# Substitutions in a minibinder against Invasion protein B

The starting design is a 64-residue minibinder that rests two helices and their connecting loop against Invasion protein B from Rhodobacterales.

Target sequence: MRHRLALLLPIVMLPFGLPASAQSYWEYGAWRVHTEIRESTEDTTKTCTAITGGDGLPSLRLSVINLDGGPPADYPEPLLHESAIRGHSTLIQNGQAVGFVFDGQAAFYGIASGYLDAEGFAHAEVEPRWQDTVNMLLWMKAGQSIDIRLVHPFEAGKPLLQVSLRGFTAAYGKMMDECGHSTHIPAPE

Starting binder sequence: MENMTREEKIKRLKWLGFSAFADAEKIKDAEEEGLDSGFIDLIKDHRKNALDEYFELKKEIENE

Structure prediction before any mutation:
Amino acid sequence: MRHRLALLLPIVMLPFGLPASAQSYWEYGAWRVHTEIRESTEDTTKTCTAITGGDGLPSLRLSVINLDGGPPADYPEPLLHESAIRGHSTLIQNGQAVGFVFDGQAAFYGIASGYLDAEGFAHAEVEPRWQDTVNMLLWMKAGQSIDIRLVHPFEAGKPLLQVSLRGFTAAYGKMMDECGHSTHIPAPE
Amino acid sequence: MENMTREEKIKRLKWLGFSAFADAEKIKDAEEEGLDSGFIDLIKDHRKNALDEYFELKKEIENE
């Protein structure tokens, strides 16, 4: 009469949901794609980034998350980012206008935001005008390179940086696929 | 010299019109920001090329 046979189903501790050794990094020509998963008590979010440059030079990147707010409602905005090494300033400074010139043809611009981070490193960030996002993405898929230039004064000589677009289309597609967004970039009507 | 279909020509025409309009707004904003005239001239030249192609393509479509 006193039997407390707990039917202990063996808890099969499957290593399920562990992202260990899952691929989270890809290279496409001059571009790389990486993903990062962040877990909270309420949500798991995935950030997917396509990036070129960096490693002591300014980087150009796009980023999306796996939540709502992707295409067609919103498209990832290109972001140019420079950080200086310890004790130095950035080449791009707060308030400067920066031009993005595609293959000597289409041109876009943004105004730089400069700041110091919590560790005292100098940063500059440049986003082209938000109205230009889709058009700029179309040029990034079709073009070969972007010349990054200061535009005050605007000099036709050597750019600050030349960004390669080799592999961008594949990198953009992979970034959007990894976060569950459409890879289509529509021409406006 | 492109062997585009009529549908492809109409799509490009719409894109060229949008591009030229976007460039006009970009030029206005760049002038208000006080950007270098050399950079603004680059945008103006690109817009002019888009408009030139637009009208040439429109003429091709009308002659089909």

All structures and binding outcomes described here are computational predictions, and none comes from an experiment.

The binder's first helix sets W15 against target W139 and F18 against target P188. Further along, binder K26 hydrogen-bonds to the backbone of target A107, and binder D29 forms a salt bridge with target R129. Binder K26, A30, E33 and L35 gather around target Y109, while D36, in the binder's loop, meets target P153 and F154. The second helix lays F39, L42 and H46 across the target's strands.

Each variant is built from and compared with the best design so far, called the reference.

## E25M and D36Y

Together, E25M and D36Y are predicted to impair binding. Binder E25 only grazes target R129, whereas D36 touches target P153 and F154 and hydrogen-bonds to the latter's backbone. A bulky tyrosine probably cannot reproduce that bond, but the variant has no reliable pose, and either substitution could be responsible. Neither is kept.

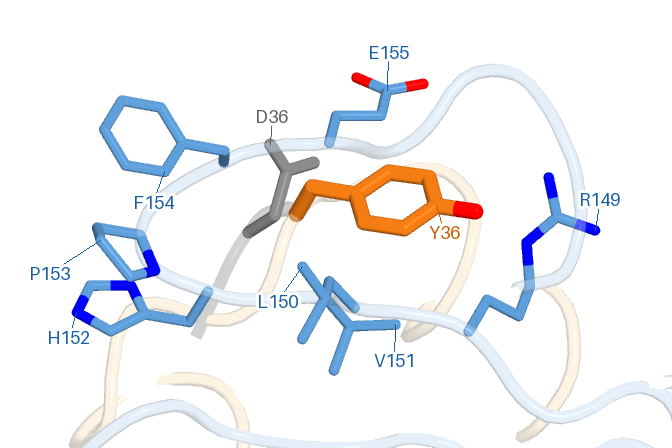
D36Y beside target V151, P153 and F154, with the old side chain in gray, the new one in orange and target residues in blue. Only one of the repeated predictions is pictured each time, with dashes for its possible hydrogen bonds; the text counts only contacts that most of the models share.

## D29N and L35M

With D29N and L35M, predicted binding is much weaker. Asparagine removes the charge that pairs with target R129, and methionine puts a more flexible chain where leucine meets target Y109 and V151. Either might explain why the binder can no longer be placed with confidence. The starting design remains the reference.

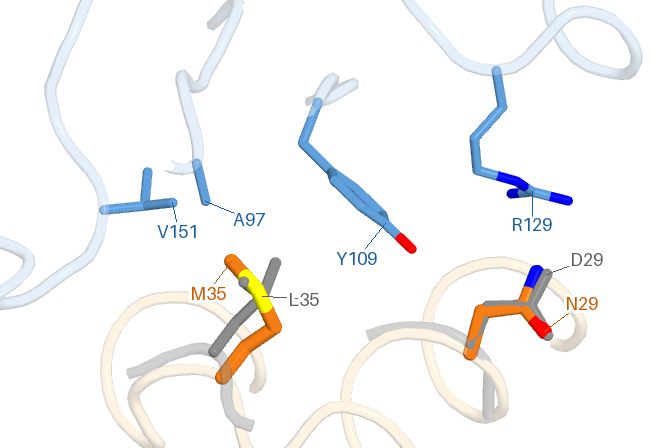
D29N and L35M, overlaid on the reference pose, near target Y109, R129 and V151.

## K26M and L35I

The pair K26M and L35I is predicted to improve binding. Binder M26 gives up lysine's hydrogen bond but lies against target A107, F108, Y109 and R129. An uncharged chain plausibly suits these aromatic rings and the positive arginine better. Binder I35 keeps target Y109 and loses V151, while elsewhere binder K14, W15 and F39 gain contact with target E189, P188 and F108, respectively. The credit cannot be divided, and both substitutions enter the reference.

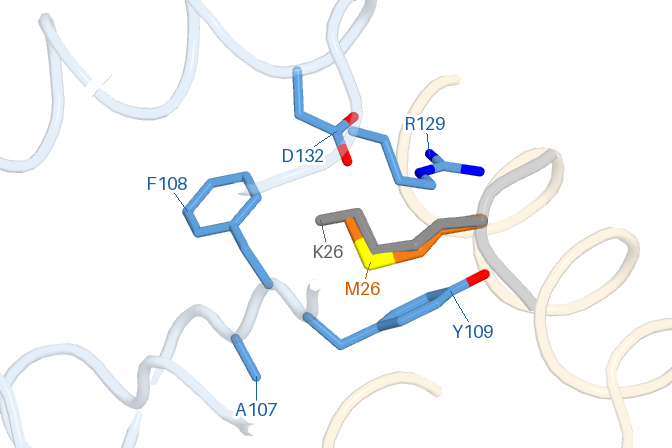
K26M among target A107, F108, Y109 and R129.

## F18L and D36P

Predicted binding weakens with F18L and D36P. In the first helix, the smaller L18 retains target P188 but loses N135, which F18 reaches in the reference. In the loop, P36 still touches target F154 but makes no hydrogen bond to it, and binder L42 loses target V101. Any of these losses may contribute, and the pair is dropped.

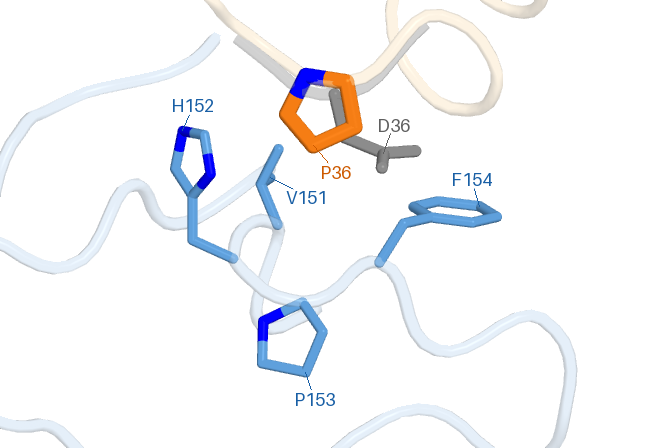
D36P beside target V151, H152, P153 and F154.

## L42I

L42I leaves predicted binding about the same. Either isomer reaches target V101 and F154 from the second helix, suggesting that this hydrophobic contact tolerates different branching. Binder D36 loses target P153 at no evident net cost. The reference keeps leucine.

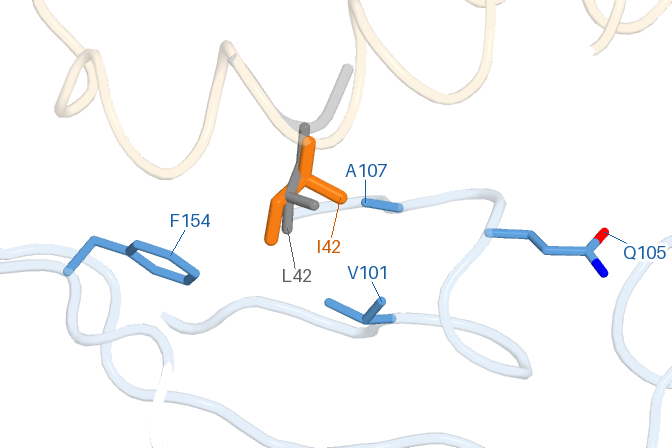
L42I near target V101, A107 and F154.

## F39Y

F39Y is predicted to impair binding severely. Binder F39 nestles among target G99, A107, F108, Y109, V151 and F154. Tyrosine adds only a hydroxyl, but this largely nonpolar site may offer it neither room nor a hydrogen-bond partner. No dependable pose is available to check that reading, and F39 stays.

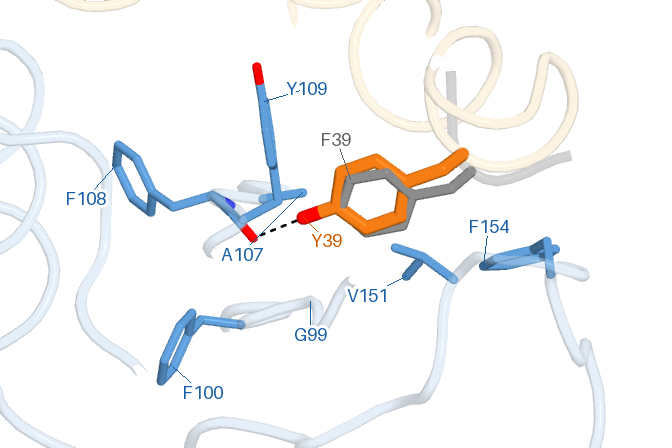
F39Y amid target G99, A107, Y109, V151 and F154.

## D29W

Predicted binding is far weaker with D29W. The binder's aspartate lies against target R129 and pairs with its charge, whereas tryptophan is neutral and much larger. The variant's placement is uncertain, so the lost salt bridge and the added bulk both remain possible causes. D29 is retained.

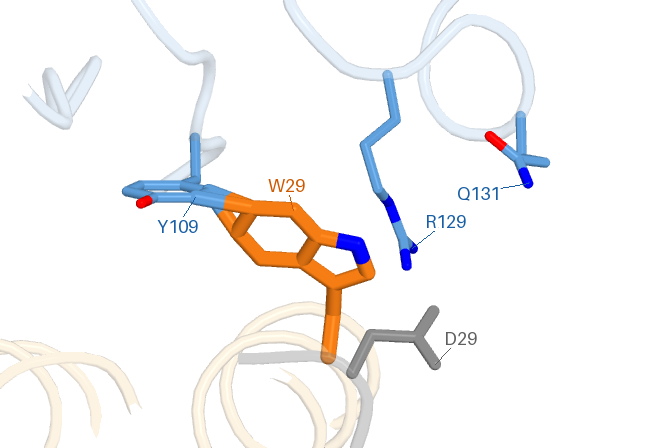
D29W near target Y109, R129 and Q131.

## I35Q and F39S

Combining I35Q with F39S greatly weakens predicted binding. Both original side chains are hydrophobic and touch target Y109, and both replacements are polar. Serine is also too small to fill the space of a phenyl ring. Lost nonpolar packing is a likely explanation, although no convincing pose emerges. Both substitutions are discarded.

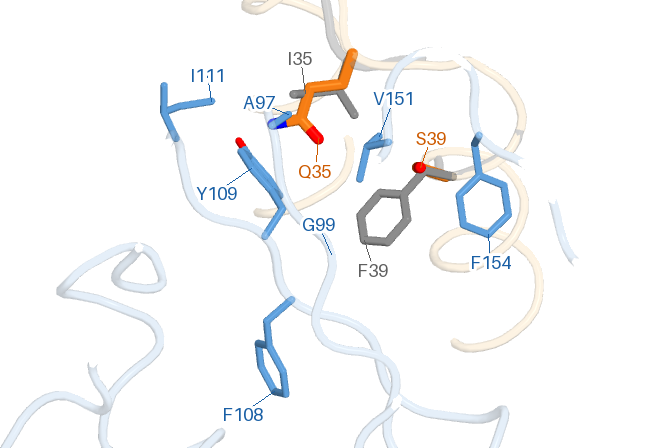
I35Q and F39S, superimposed on the reference pose, with target G99, Y109, V151 and F154.

## F18L

On its own, F18L is predicted to impair binding sharply. Binder F18 spans target N135 and P188, and leucine may be too small to cover that surface. The variant cannot be placed reliably and is not kept. It fares worse than F18L did alongside D36P, a difference the contacts do not explain and a warning against assuming that effects add.

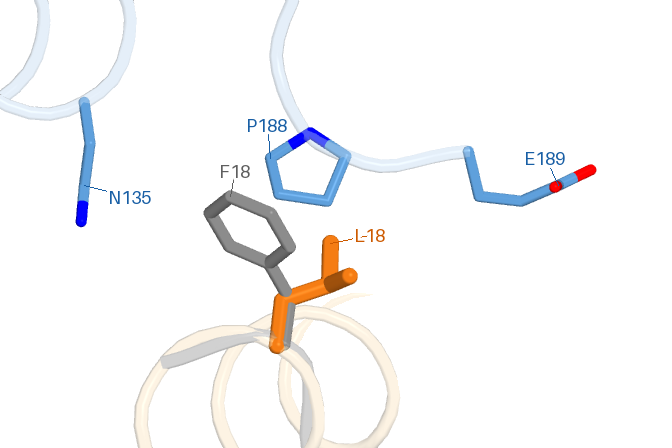
F18L, laid over the reference pose, near target N135, P188 and E189.

## A50R

With A50R, predicted binding is much stronger. Alanine at this second-helix position has no steady contact with the target, but arginine reaches far enough to hydrogen-bond to the backbone of target Q105. One turn away, binder H46 gains contact with target G104 and a hydrogen bond to its backbone. The arginine seems to extend the interface and help seat its neighbor. A50R joins K26M and L35I in the reference.

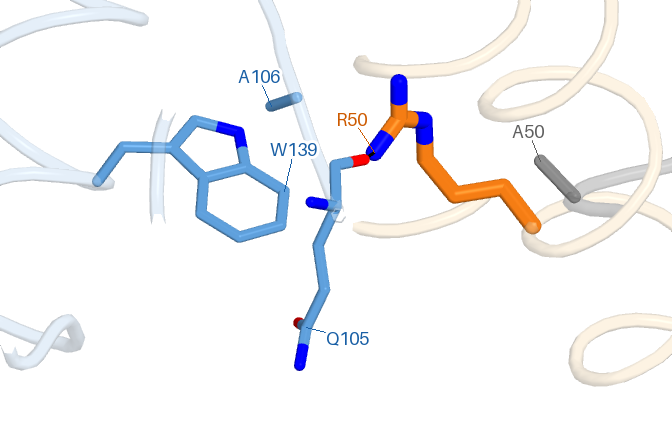
A50R with target Q105, A106 and W139.

## E33F

E33F is predicted to impair binding. In the reference, E33 hydrogen-bonds from the first helix to target Y109. Phenylalanine cannot make that bond and only brushes the tyrosine, while binder D36 loses target V151. A polar contact is apparently traded for very little packing, so E33 stays.

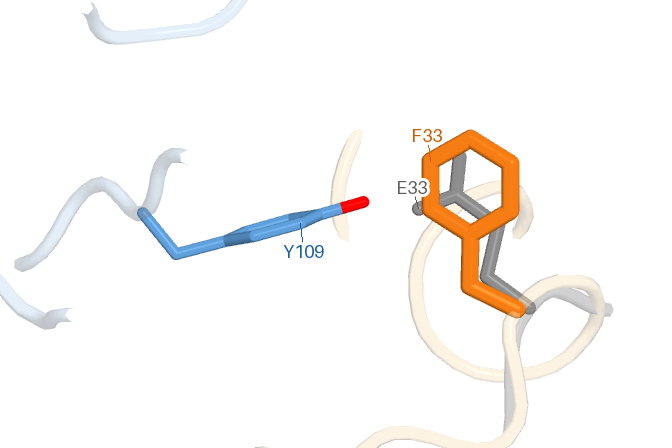
E33F beside target Y109.

## I35S

Predicted binding falls steeply with I35S. Isoleucine in the binder's loop rests on target Y109, and the small, polar serine offers much less surface for that contact. Although the variant has no trustworthy pose, this single substitution suggests that hydrophobic bulk matters here even with F39 intact. The reference is unchanged.

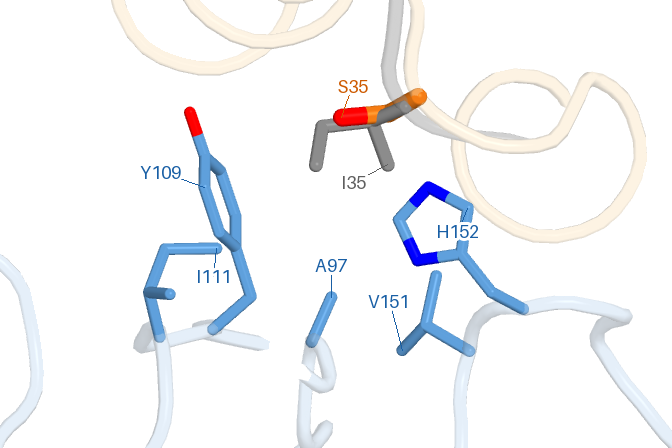
I35S, overlaid on the reference pose, near target A97, Y109, I111 and V151.

## F39W

The F39W variant has weaker predicted binding. Tryptophan keeps target G99 and V151 but exchanges A107, F108, Y109 and F154 for V101, R149, H152 and P153. Binder D29 gains packing against target R129, while binder D36 and L42 lose target V151 and V101, respectively. The larger ring appears not to fit where phenylalanine sits, and it is not adopted.

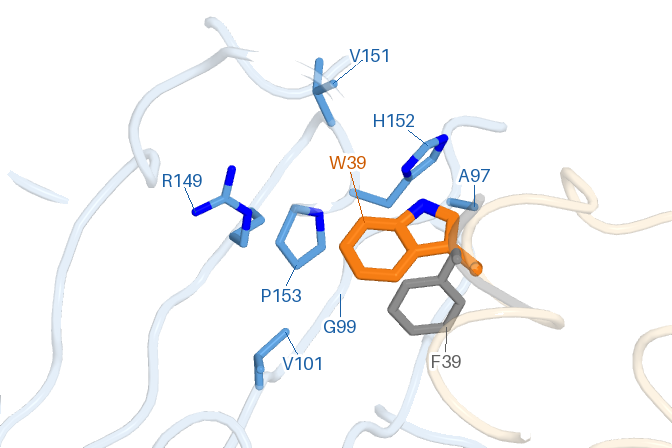
F39W among target G99, V101, R149, V151, H152 and P153.

## F18Y

F18Y makes little difference to predicted binding. Tyrosine covers target N135 and P188 just as phenylalanine does. The hydroxyl that is so costly at binder position 39 is tolerated here, perhaps because the surroundings are more polar or open. The reference retains F18.

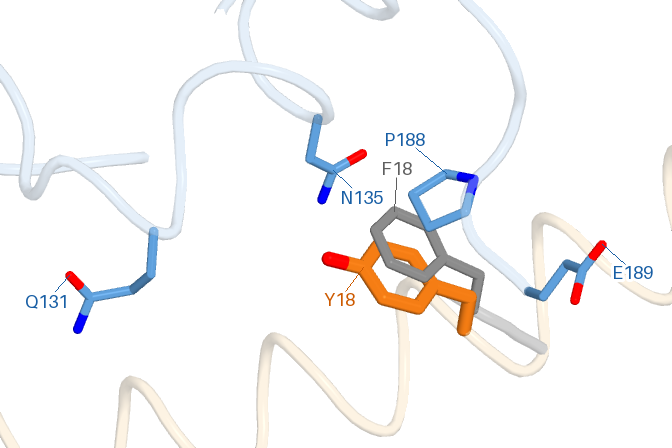
F18Y near target Q131, N135, P188 and E189.

## G38M and F39M

G38M and F39M, neighbors in the second helix, are together predicted to impair binding. Binder G38 scarcely meets target F154, whereas M38 lies against V151. Binder M39 keeps target G99, Y109 and V151 and adds A97 and V98, but loses A107, F108 and F154. Binder H46 picks up target A107, and binder D36 loses target F154. Two flexible chains may be a poor replacement for one flat ring, though their effects are not separated. Neither is carried forward.

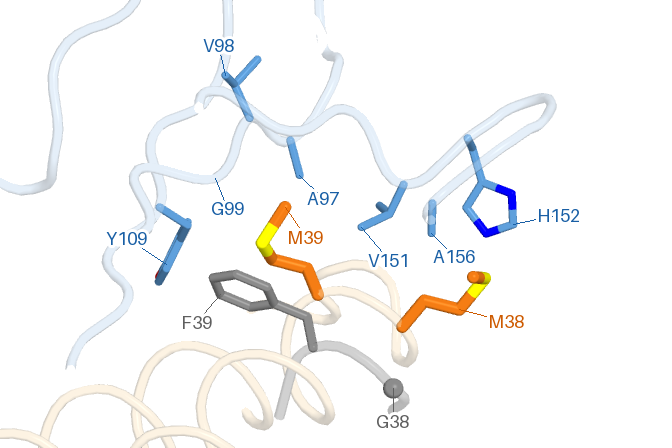
G38M and F39M with target A97, V98, G99, Y109 and V151.

## L42M

Predicted binding is essentially unchanged by L42M. Methionine touches target V101 and F154, as leucine and isoleucine do, so medium-sized hydrophobic chains seem interchangeable here. L42 remains.

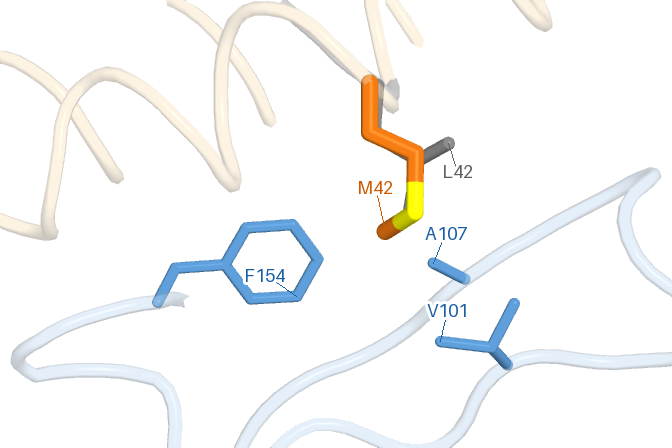
L42M beside target V101, A107 and F154.

## The resulting design and what the target favors

The best design carries K26M, L35I and A50R. Its interface is modelled with confidence, and its predicted binding is much stronger than that of the start.

Final binder sequence: MENMTREEKIKRLKWLGFSAFADAEMIKDAEEEGIDSGFIDLIKDHRKNRLDEYFELKKEIENE

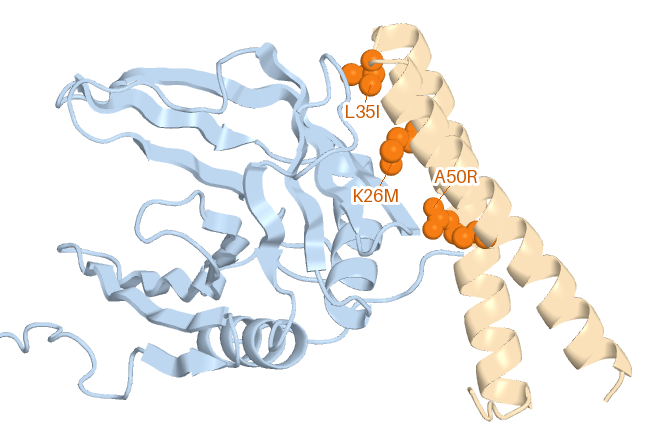
The whole final complex, with the target in pale blue, the binder in pale orange and the side chains changed by K26M, L35I and A50R as orange spheres.

The predictions favor a hydrophobic center over the target's A107–Y109 strand. Binder position 39 does best with phenylalanine, and methionine at 26 with isoleucine at 35 is favored as a pair. Position 18 prefers an aromatic ring, either phenylalanine or tyrosine, against target N135 and P188, while position 42 accepts leucine, isoleucine or methionine.

Around that center, the predictions favor polar side chains with specific partners: binder D29 for target R129, binder E33 for target Y109, and binder R50, alongside H46, for the target backbone from G104 to A106. Binder D36 also seems worth keeping, though it is only ever changed together with another residue. For predicted binding, the changes to avoid are enlarging the ring or adding polarity at 39, placing a small polar residue at 35, shrinking 18 to leucine, and replacing the acids at 29 or 33 with large aromatics.